Q: The target is a YecA family protein from Hahella: MKELEQLLTASAIQDANWASDLLAHMTTDDDDAVEAANEACSAILAHPDAIAHPRWPELVEAAINASRDFEDVAEEVYGERISFEDDEGGLCQGFDGYSTTYSVALLLGEKTTRAHPQWFDLVLALMDFSDCSEHQAPVVEETILPAILDNYPQWDQLIPHVLEFDAHTFIGDLLPLPQVLSHPDLMQWVEPLTSYRMMVDAVVHPDVAAHERWRELALLVNGDPSIRSYSEYPALQKLLQERGLE

The starting minibinder is: MIVTLKELKEILKEIVSEHDNPLEAFFQLFAAEKELKLDENDPDYSPEGIRRAVFETMKAFIFSQ

The predicted pose of the binder on its target:
Amino acid sequence: MKELEQLLTASAIQDANWASDLLAHMTTDDDDAVEAANEACSAILAHPDAIAHPRWPELVEAAINASRDFEDVAEEVYGERISFEDDEGGLCQGFDGYSTTYSVALLLGEKTTRAHPQWFDLVLALMDFSDCSEHQAPVVEETILPAILDNYPQWDQLIPHVLEFDAHTFIGDLLPLPQVLSHPDLMQWVEPLTSYRMMVDAVVHPDVAAHERWRELALLVNGDPSIRSYSEYPALQKLLQERGLE
Amino acid sequence: MIVTLKELKEILKEIVSEHDNPLEAFFQLFAAEKELKLDENDPDYSPEGIRRAVFETMKAFIFSQ
Repeated sequence: MKELEQLLTASAIQDANWASDLLAHMTTDDDDAVEAANEACSAILAHPDAIAHPRWPELVEAAINASRDFEDVAEEVYGERISFEDDEGGLCQGFDGYSTTYSVALLLGEKTTRAHPQWFDLVLALMDFSDCSEHQAPVVEETILPAILDNYPQWDQLIPHVLEFDAHTFIGDLLPLPQVLSHPDLMQWVEPLTSYRMMVDAVVHPDVAAHERWRELALLVNGDPSIRSYSEYPALQKLLQERGLE
Repeated sequence: MIVTLKELKEILKEIVSEHDNPLEAFFQLFAAEKELKLDENDPDYSPEGIRRAVFETMKAFIFSQ
């Protein structure tokens, strides 16, 4: 079995055992070795020759599973160990922002990976995840958002999964997009979210407030009585009054 | 230390040029990421700019091997 640094070159991708050897490093029990392997593997898996490799989906799924396993113990690691670079500016805290989830989200956000026939299913697998919110936003922001901006076919089929995965980041980052605001399912998507504080802020967002469907959306949100006590509500009330709706 | 996104990319590129071992280079990229902050007044500023720059630097280093 080759050492990891020997596998992290473009020329190594052509080696007969490249995928098997890389997979072995990605599935080791050593937490530090797994984390370093997944960061580096996400970078090489972006290579066009790696994307074309018949085992590419298997390697990406291994990186997703390593993310899932690290997430399951992340709370223990946070409270227990920053073995490499501890202190108040501890790299481990910033390192969780570069955890296996973030690296896989960046990988699947690459335009070249979206052409792969299994891309959609891999993104679903990445979102099929424990509820550690610190890792959810990078998936929406680095994987889903670019796909919408690039008009990936069937991006709207991802939205129900995003809503189950991270409704807050949907509201913050995706809802203001013209593709989302103009979508025929918009009201269906936002109806369950009317009690969210972030929805009150979202309907006064300049891009939403300027949209032709703003009135429909603002009235739906304002129809939820739970928002009257929110500190965000006066701004919505003011905008409704300015526009003659209240 | 506060840097522009362009300065960050130059710093990360210098880091990887000092190492033959990809894993050692990547650990040094992580250390630099922790110590650096992006200038919010930079026209190229992005909240996730550091994380994206580290990933792109790792890709460039690996692809060149």

How does it sit on the target?

A: All structures and outcomes here are computed, not measured. The binder's second helix lies against target L4, E5, L8, E39, A40, F95 and Y98. Its third helix runs from target Y98 and Y102 past E110 to A43, I44 and H47. This design is our first baseline, the best so far, to which each variant's mutations are applied.

Q: Should the variant with E33D and E48L bind worse than the baseline?

A: No, it is predicted to bind about the same, so the baseline stays. Binder D33, in helix 2, loses the hydrogen bond and packing with target Y98. Loop residue L48 rests against target Y102 instead of hydrogen bonding to it, and removes a negative charge near target E141 and E142.

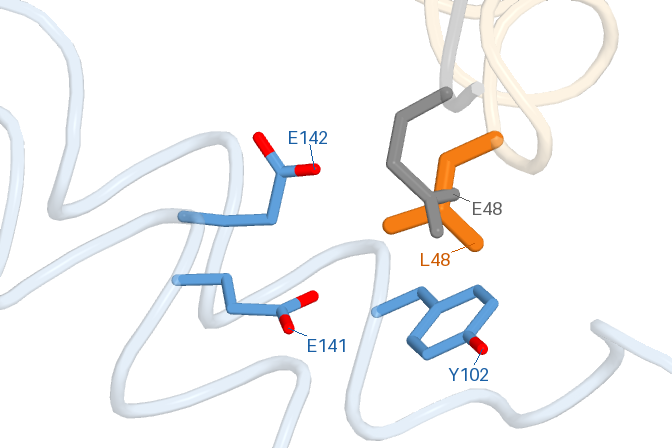
Binder mutation E48L, with the old side chain gray, the new one orange, and target Y102, E141 and E142 blue. In every panel, a dashed line is a polar contact in that particular model; the description keeps to bonds found in a majority of the models.

Q: Is binding impaired by M58N with K59H?

A: Yes, severely, in the prediction. In helix 3, binder M58 only grazes target E39 and A43, while K59 lies against target A43 and A46 and forms a salt bridge with E110. The variant cannot be placed reliably. Losing the lysine is a plausible cause, but neither mutation is tested alone.

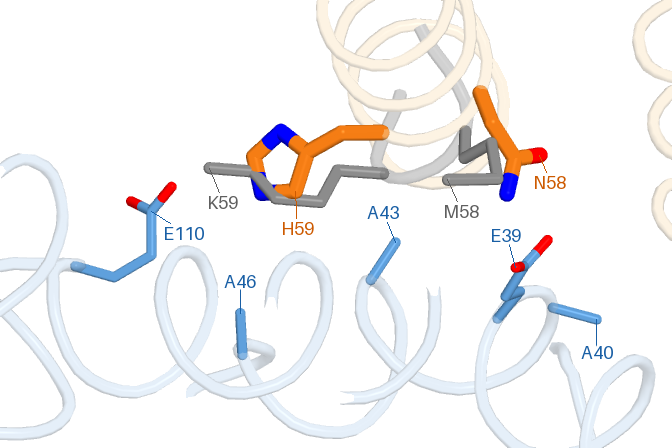
Binder K59H and M58N with target E39, A43, A46 and E110.

Q: Is E33H an upgrade or a downgrade?

A: Neither; it is a predicted sideways move. Histidine gives up the contacts with target Y98, while binder N21, F26 and E48 gain packing elsewhere. The hydrogen bond from position 33 appears dispensable.

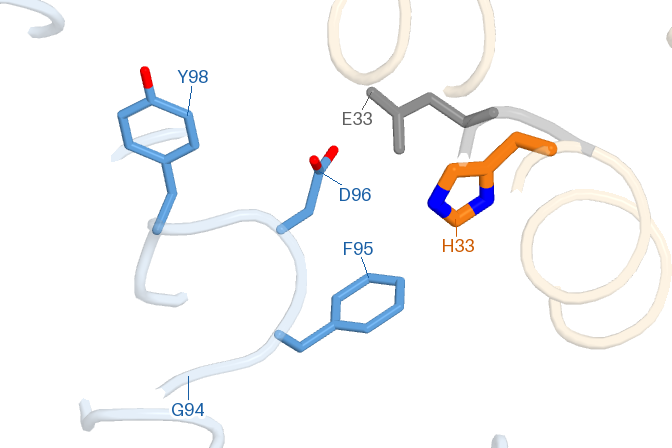
Binder E33H with target F95, D96 and Y98.

Q: How does E33F with R51M compare with the baseline?

A: It probably matches it in modelled binding. Binder F33 only brushes target F95. In helix 3, M51 keeps the contact with target Y102 but trades G97 and Y98 for F95 and S99. The binder shifts position without evident benefit.

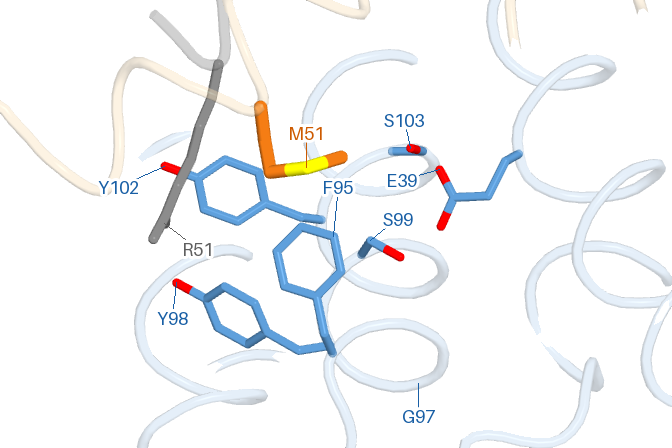
Binder R51M with target F95, Y98, S99 and Y102.

Q: Should F26M with E48W weaken binding?

A: No, binding is predicted to improve, and this becomes the baseline. Binder M26, in helix 2, meets target E39 rather than A40. W48 lies against target Y102, P138 and E141, with a hydrogen bond to E141 and a backbone hydrogen bond to Y102. Replacing an acid with a broad ring beside an acidic patch may help, though the credit cannot be divided between the mutations.

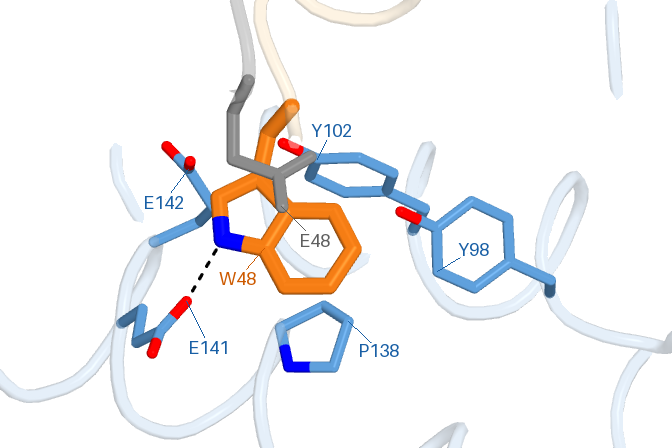
Binder E48W with target Y102, P138, E141 and E142.

Q: Do F55D and E56D together impair binding?

A: Yes, predicted binding suffers. In helix 3, binder F55 covers target S42, L106 and E110. Aspartate keeps only the L106 packing and brings a negative charge close to E110. That probably outweighs any relief from binder D56 no longer sitting near the same glutamate.

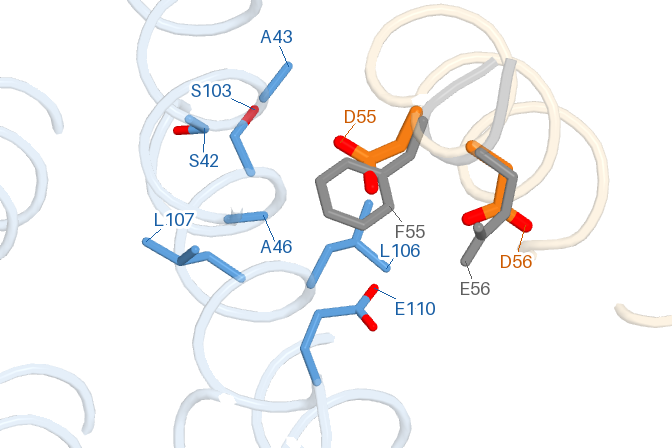
Binder F55D and E56D with target S42, L106 and E110.

Q: Is I62F a step up or down?

A: A predicted step up, and it is carried forward. Near the end of helix 3, binder F62 keeps isoleucine's contacts with target L8 and I44, adds A40 and A43, and forms a hydrogen bond between its backbone and that of target A10. Binder Q65 also gains a backbone hydrogen bond to target S11. Phenylalanine seems to fit this hydrophobic patch better.

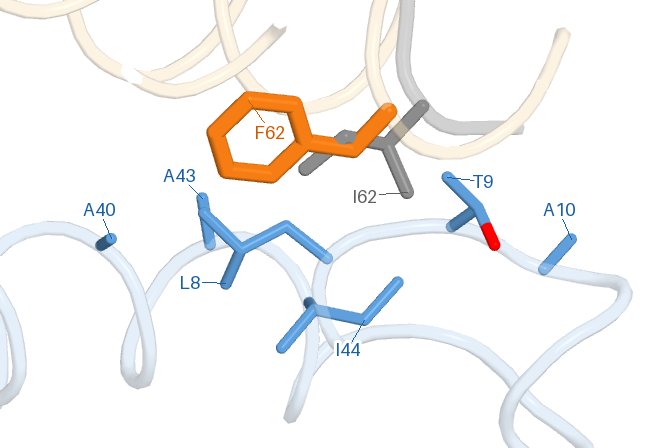
Binder I62F with target L8, A10, A40, A43 and I44.

Q: How does K34R affect the binder?

A: It is expected to match the baseline, which stays. Binder K34, in helix 2, has no lasting target contact, and arginine only skims target Y98.

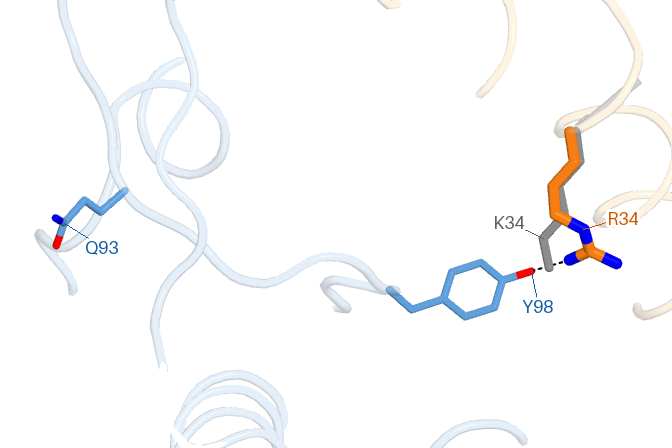
Binder K34R with target Q93 and Y98.

Q: Should we expect weaker binding from P22I with F63I?

A: Yes, the prediction is worse than the baseline. In helix 2, binder I22 keeps target L8 but loses E5. In helix 3, F63 lies against target I44, A46 and H47, whereas isoleucine hardly reaches H47 and P48. The backbone hydrogen bonds from binder F62 to target A10 and binder Q65 to target S11 also go. New contacts elsewhere apparently do not compensate.

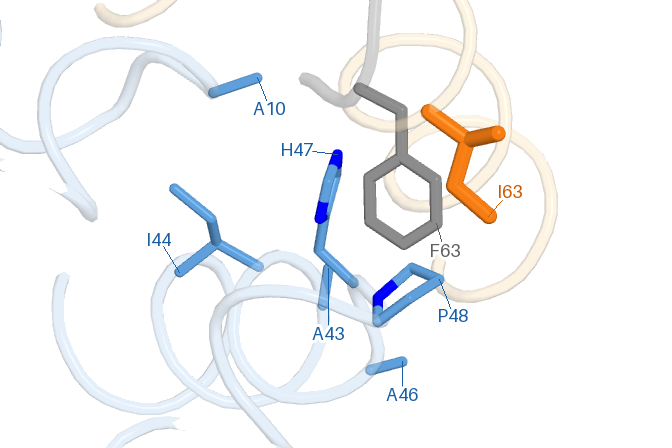
Binder F63I with target I44, A46, H47 and P48.

Q: Is binding impaired by W48G with F62L?

A: No, it is predicted to be preserved, and the baseline is unchanged. Binder L62 keeps target L8, A43 and I44 and the backbone bond to A10, losing A40. G48 gives up tryptophan's packing and its hydrogen bond to target E141. Either those contacts matter little or leucine offsets their loss; the contacts do not settle it.

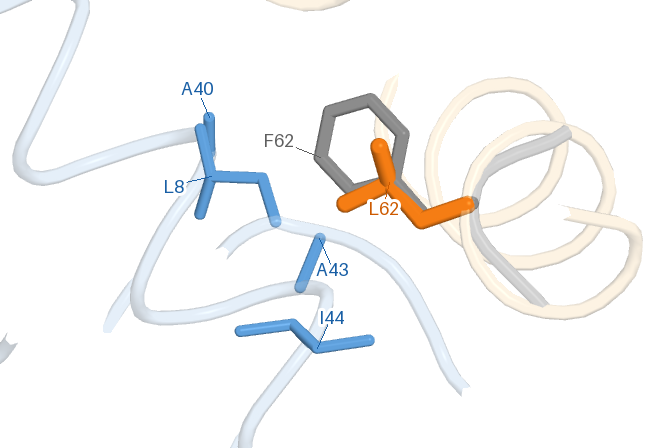
Binder F62L with target L8, A40, A43 and I44.

Q: Is L23M with R51A an upgrade or a downgrade?

A: A computed downgrade. Binder M23, in helix 2, keeps target L4 and adds E5, and binder A51 still touches target Y102. However, binder N21 and P22 lose their packing on target E5, and P22 also leaves target L8. That loosening may be responsible, but it cannot be assigned to either mutation.

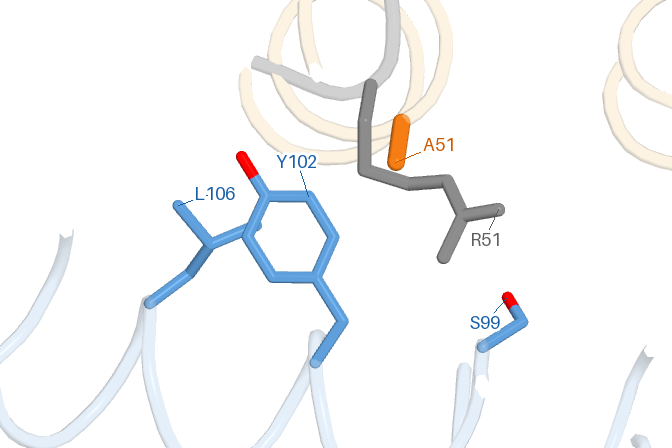
Binder R51A with target S99, Y102 and L106.

Q: How does N21H with K59N fare?

A: It is predicted to fall far below the baseline, with no dependable placement on the target. The mutations replace binder loop residue N21, which touches target E5, and the lysine that pairs with target E110. Both variants lacking K59 fare very badly, which suggests that it is an anchor, although each carries another mutation.

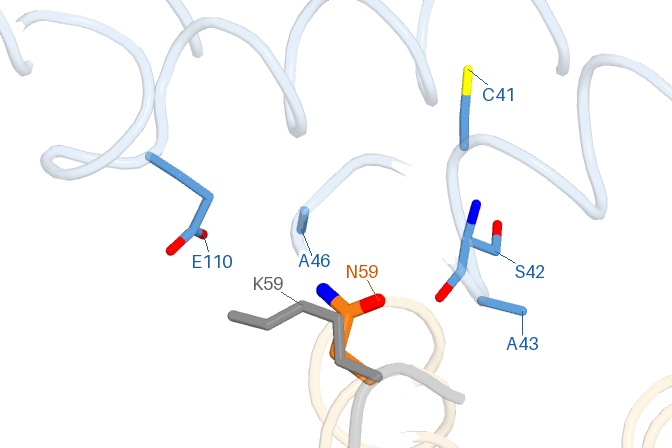
Binder K59N with target A43, A46 and E110.

Q: Should the K34H variant bind worse?

A: No, its predicted binding is about the same. Like lysine, histidine finds no steady partner on the target, so this position seems peripheral.

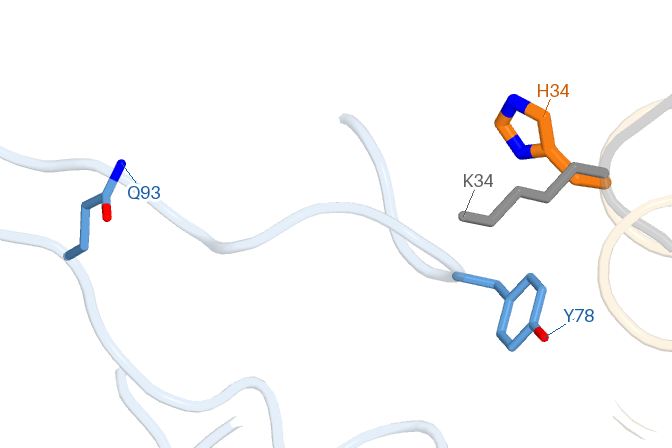
Binder K34H with target Y78 and Q93.

Q: Does W48K with F62M impair binding?

A: Not at all; predicted binding is enhanced, and both mutations enter the baseline. Binder K48 exchanges tryptophan's contacts for a salt bridge with target E141. M62 keeps target L8, A43 and I44 and the backbone bond to A10, though not A40. A complementary charge and a flexible hydrophobic side chain could each contribute.

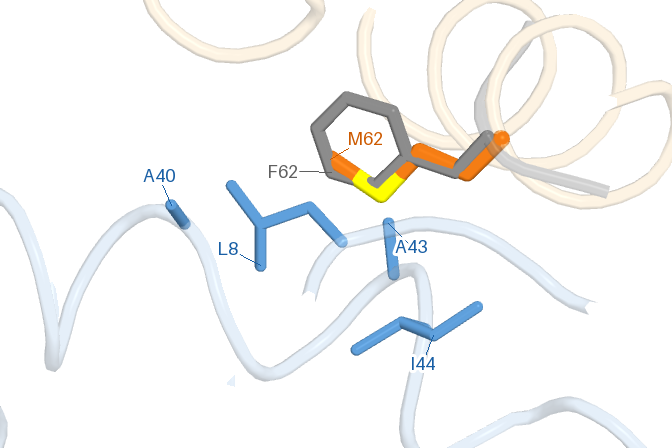
Binder F62M with target L8, A40, A43 and I44.

Q: Is L23F with F30Y a gain or a loss?

A: A predicted loss. Binder F23 reaches beyond target L4 to E5, A36 and A40. Y30, also in helix 2, keeps target E39 and adds F95. The contacts do not explain the decline: touching more of the target need not mean fitting it better.

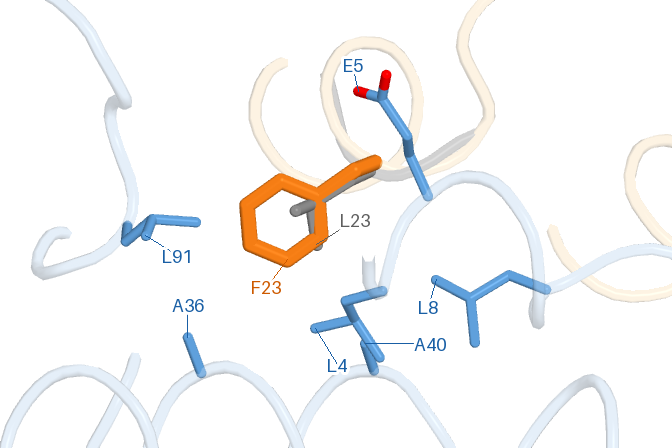
Binder L23F with target L4, E5, A36 and A40.

Q: How does R52E with F55V compare?

A: It probably underperforms the baseline in modelled binding. In helix 3, binder R52 forms a salt bridge with target E142, and glutamate turns that into a pairing of like charges. V55 retains target L106 but loses S42, A43 and E110. Both repulsion and reduced packing are plausible costs.

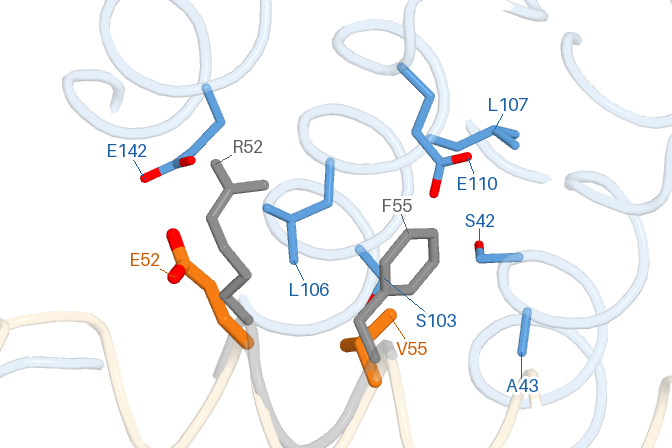
Binder F55V and R52E with target S42, A43, L106, E110 and E142.

Q: Should M62I bind worse than the baseline?

A: Yes, it is predicted to bind far worse. Binder I62 still touches target L8 and I44 but loses A43 and the backbone bond to A10. Binder F55, F63 and Q65 also lose contacts with target A43, I44 and S11, respectively. Isoleucine branches next to the backbone, which may keep this end of the helix from settling as it does with methionine, leucine or phenylalanine.

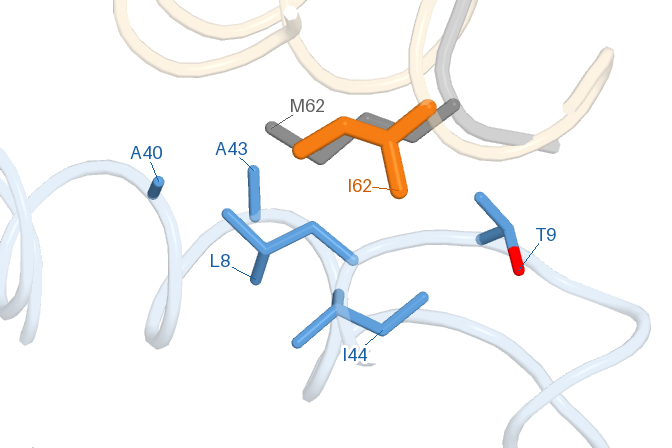
Binder M62I with target L8, A43 and I44.

Q: Is binding impaired by E56K with F63Y?

A: Yes, according to the prediction. Binder K56 removes a like charge near target E110 but forms no steady contact. Y63 adds hydrogen bonds to the backbone of target A43, A46 and H47, yet both it and binder K59 stop packing against A46. The hydroxyl may disturb a snug fit, though its effect is not isolated.

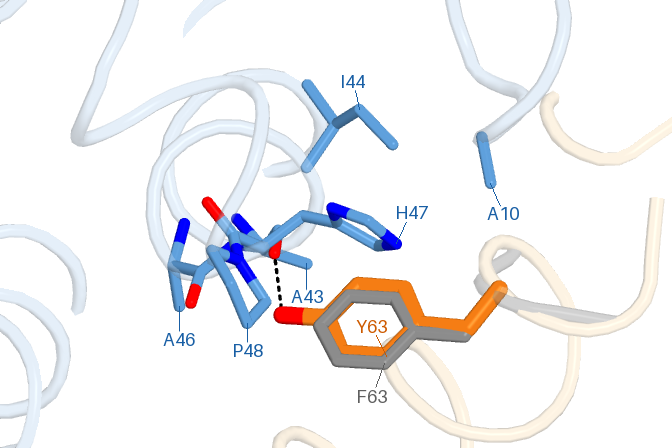
Binder F63Y with target A43, I44, A46 and H47.

Q: Which design is best overall?

A: The one carrying F26M, E48K and I62M relative to the start: MIVTLKELKEILKEIVSEHDNPLEAMFQLFAAEKELKLDENDPDYSPKGIRRAVFETMKAFMFSQ

It is predicted to bind far better than the starting design, and its interface is modelled with confidence.

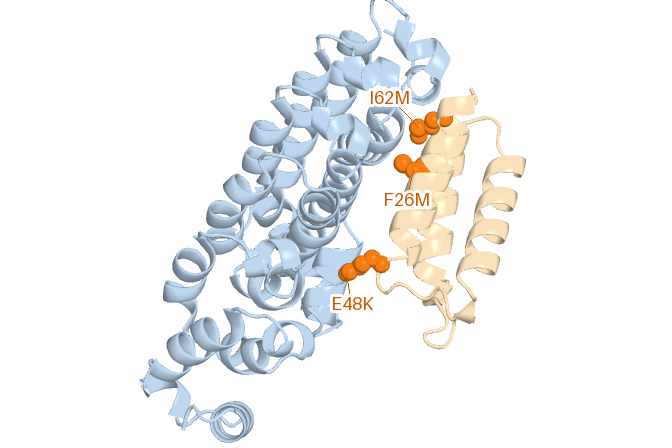
The final complex, with the target pale blue, the binder pale orange, and the side chains changed by F26M, E48K and I62M as orange spheres.

Q: What does this target want from a binder?

A: The predictions favor hydrophobic packing along helix 3, supported by positive charges facing the target's glutamates. The clearest evidence is at binder position 62, against target L8, A43 and I44: methionine and phenylalanine each beat isoleucine in single mutations, and leucine appears tolerated.

The other preferences rest on paired mutations. They favor phenylalanine at binder 55 and 63, and binder K59, R52 and K48 opposite target E110, E142 and E141, respectively, though position 48 accepts varied side chains. On helix 2, the best design uses P22, L23, M26 and F30 to cover target L4, E5, L8, E39 and A40, while binder positions 33 and 34 seem to matter little.

The predictions argue against isoleucine at binder 62, replacing K59, placing acids at 52 or 55, and shrinking the aromatic side chains at 55 or 63. Extra bulk or hydroxyl groups at 23, 30 and 63 bring no predicted benefit in the combinations tried, even when they add contacts.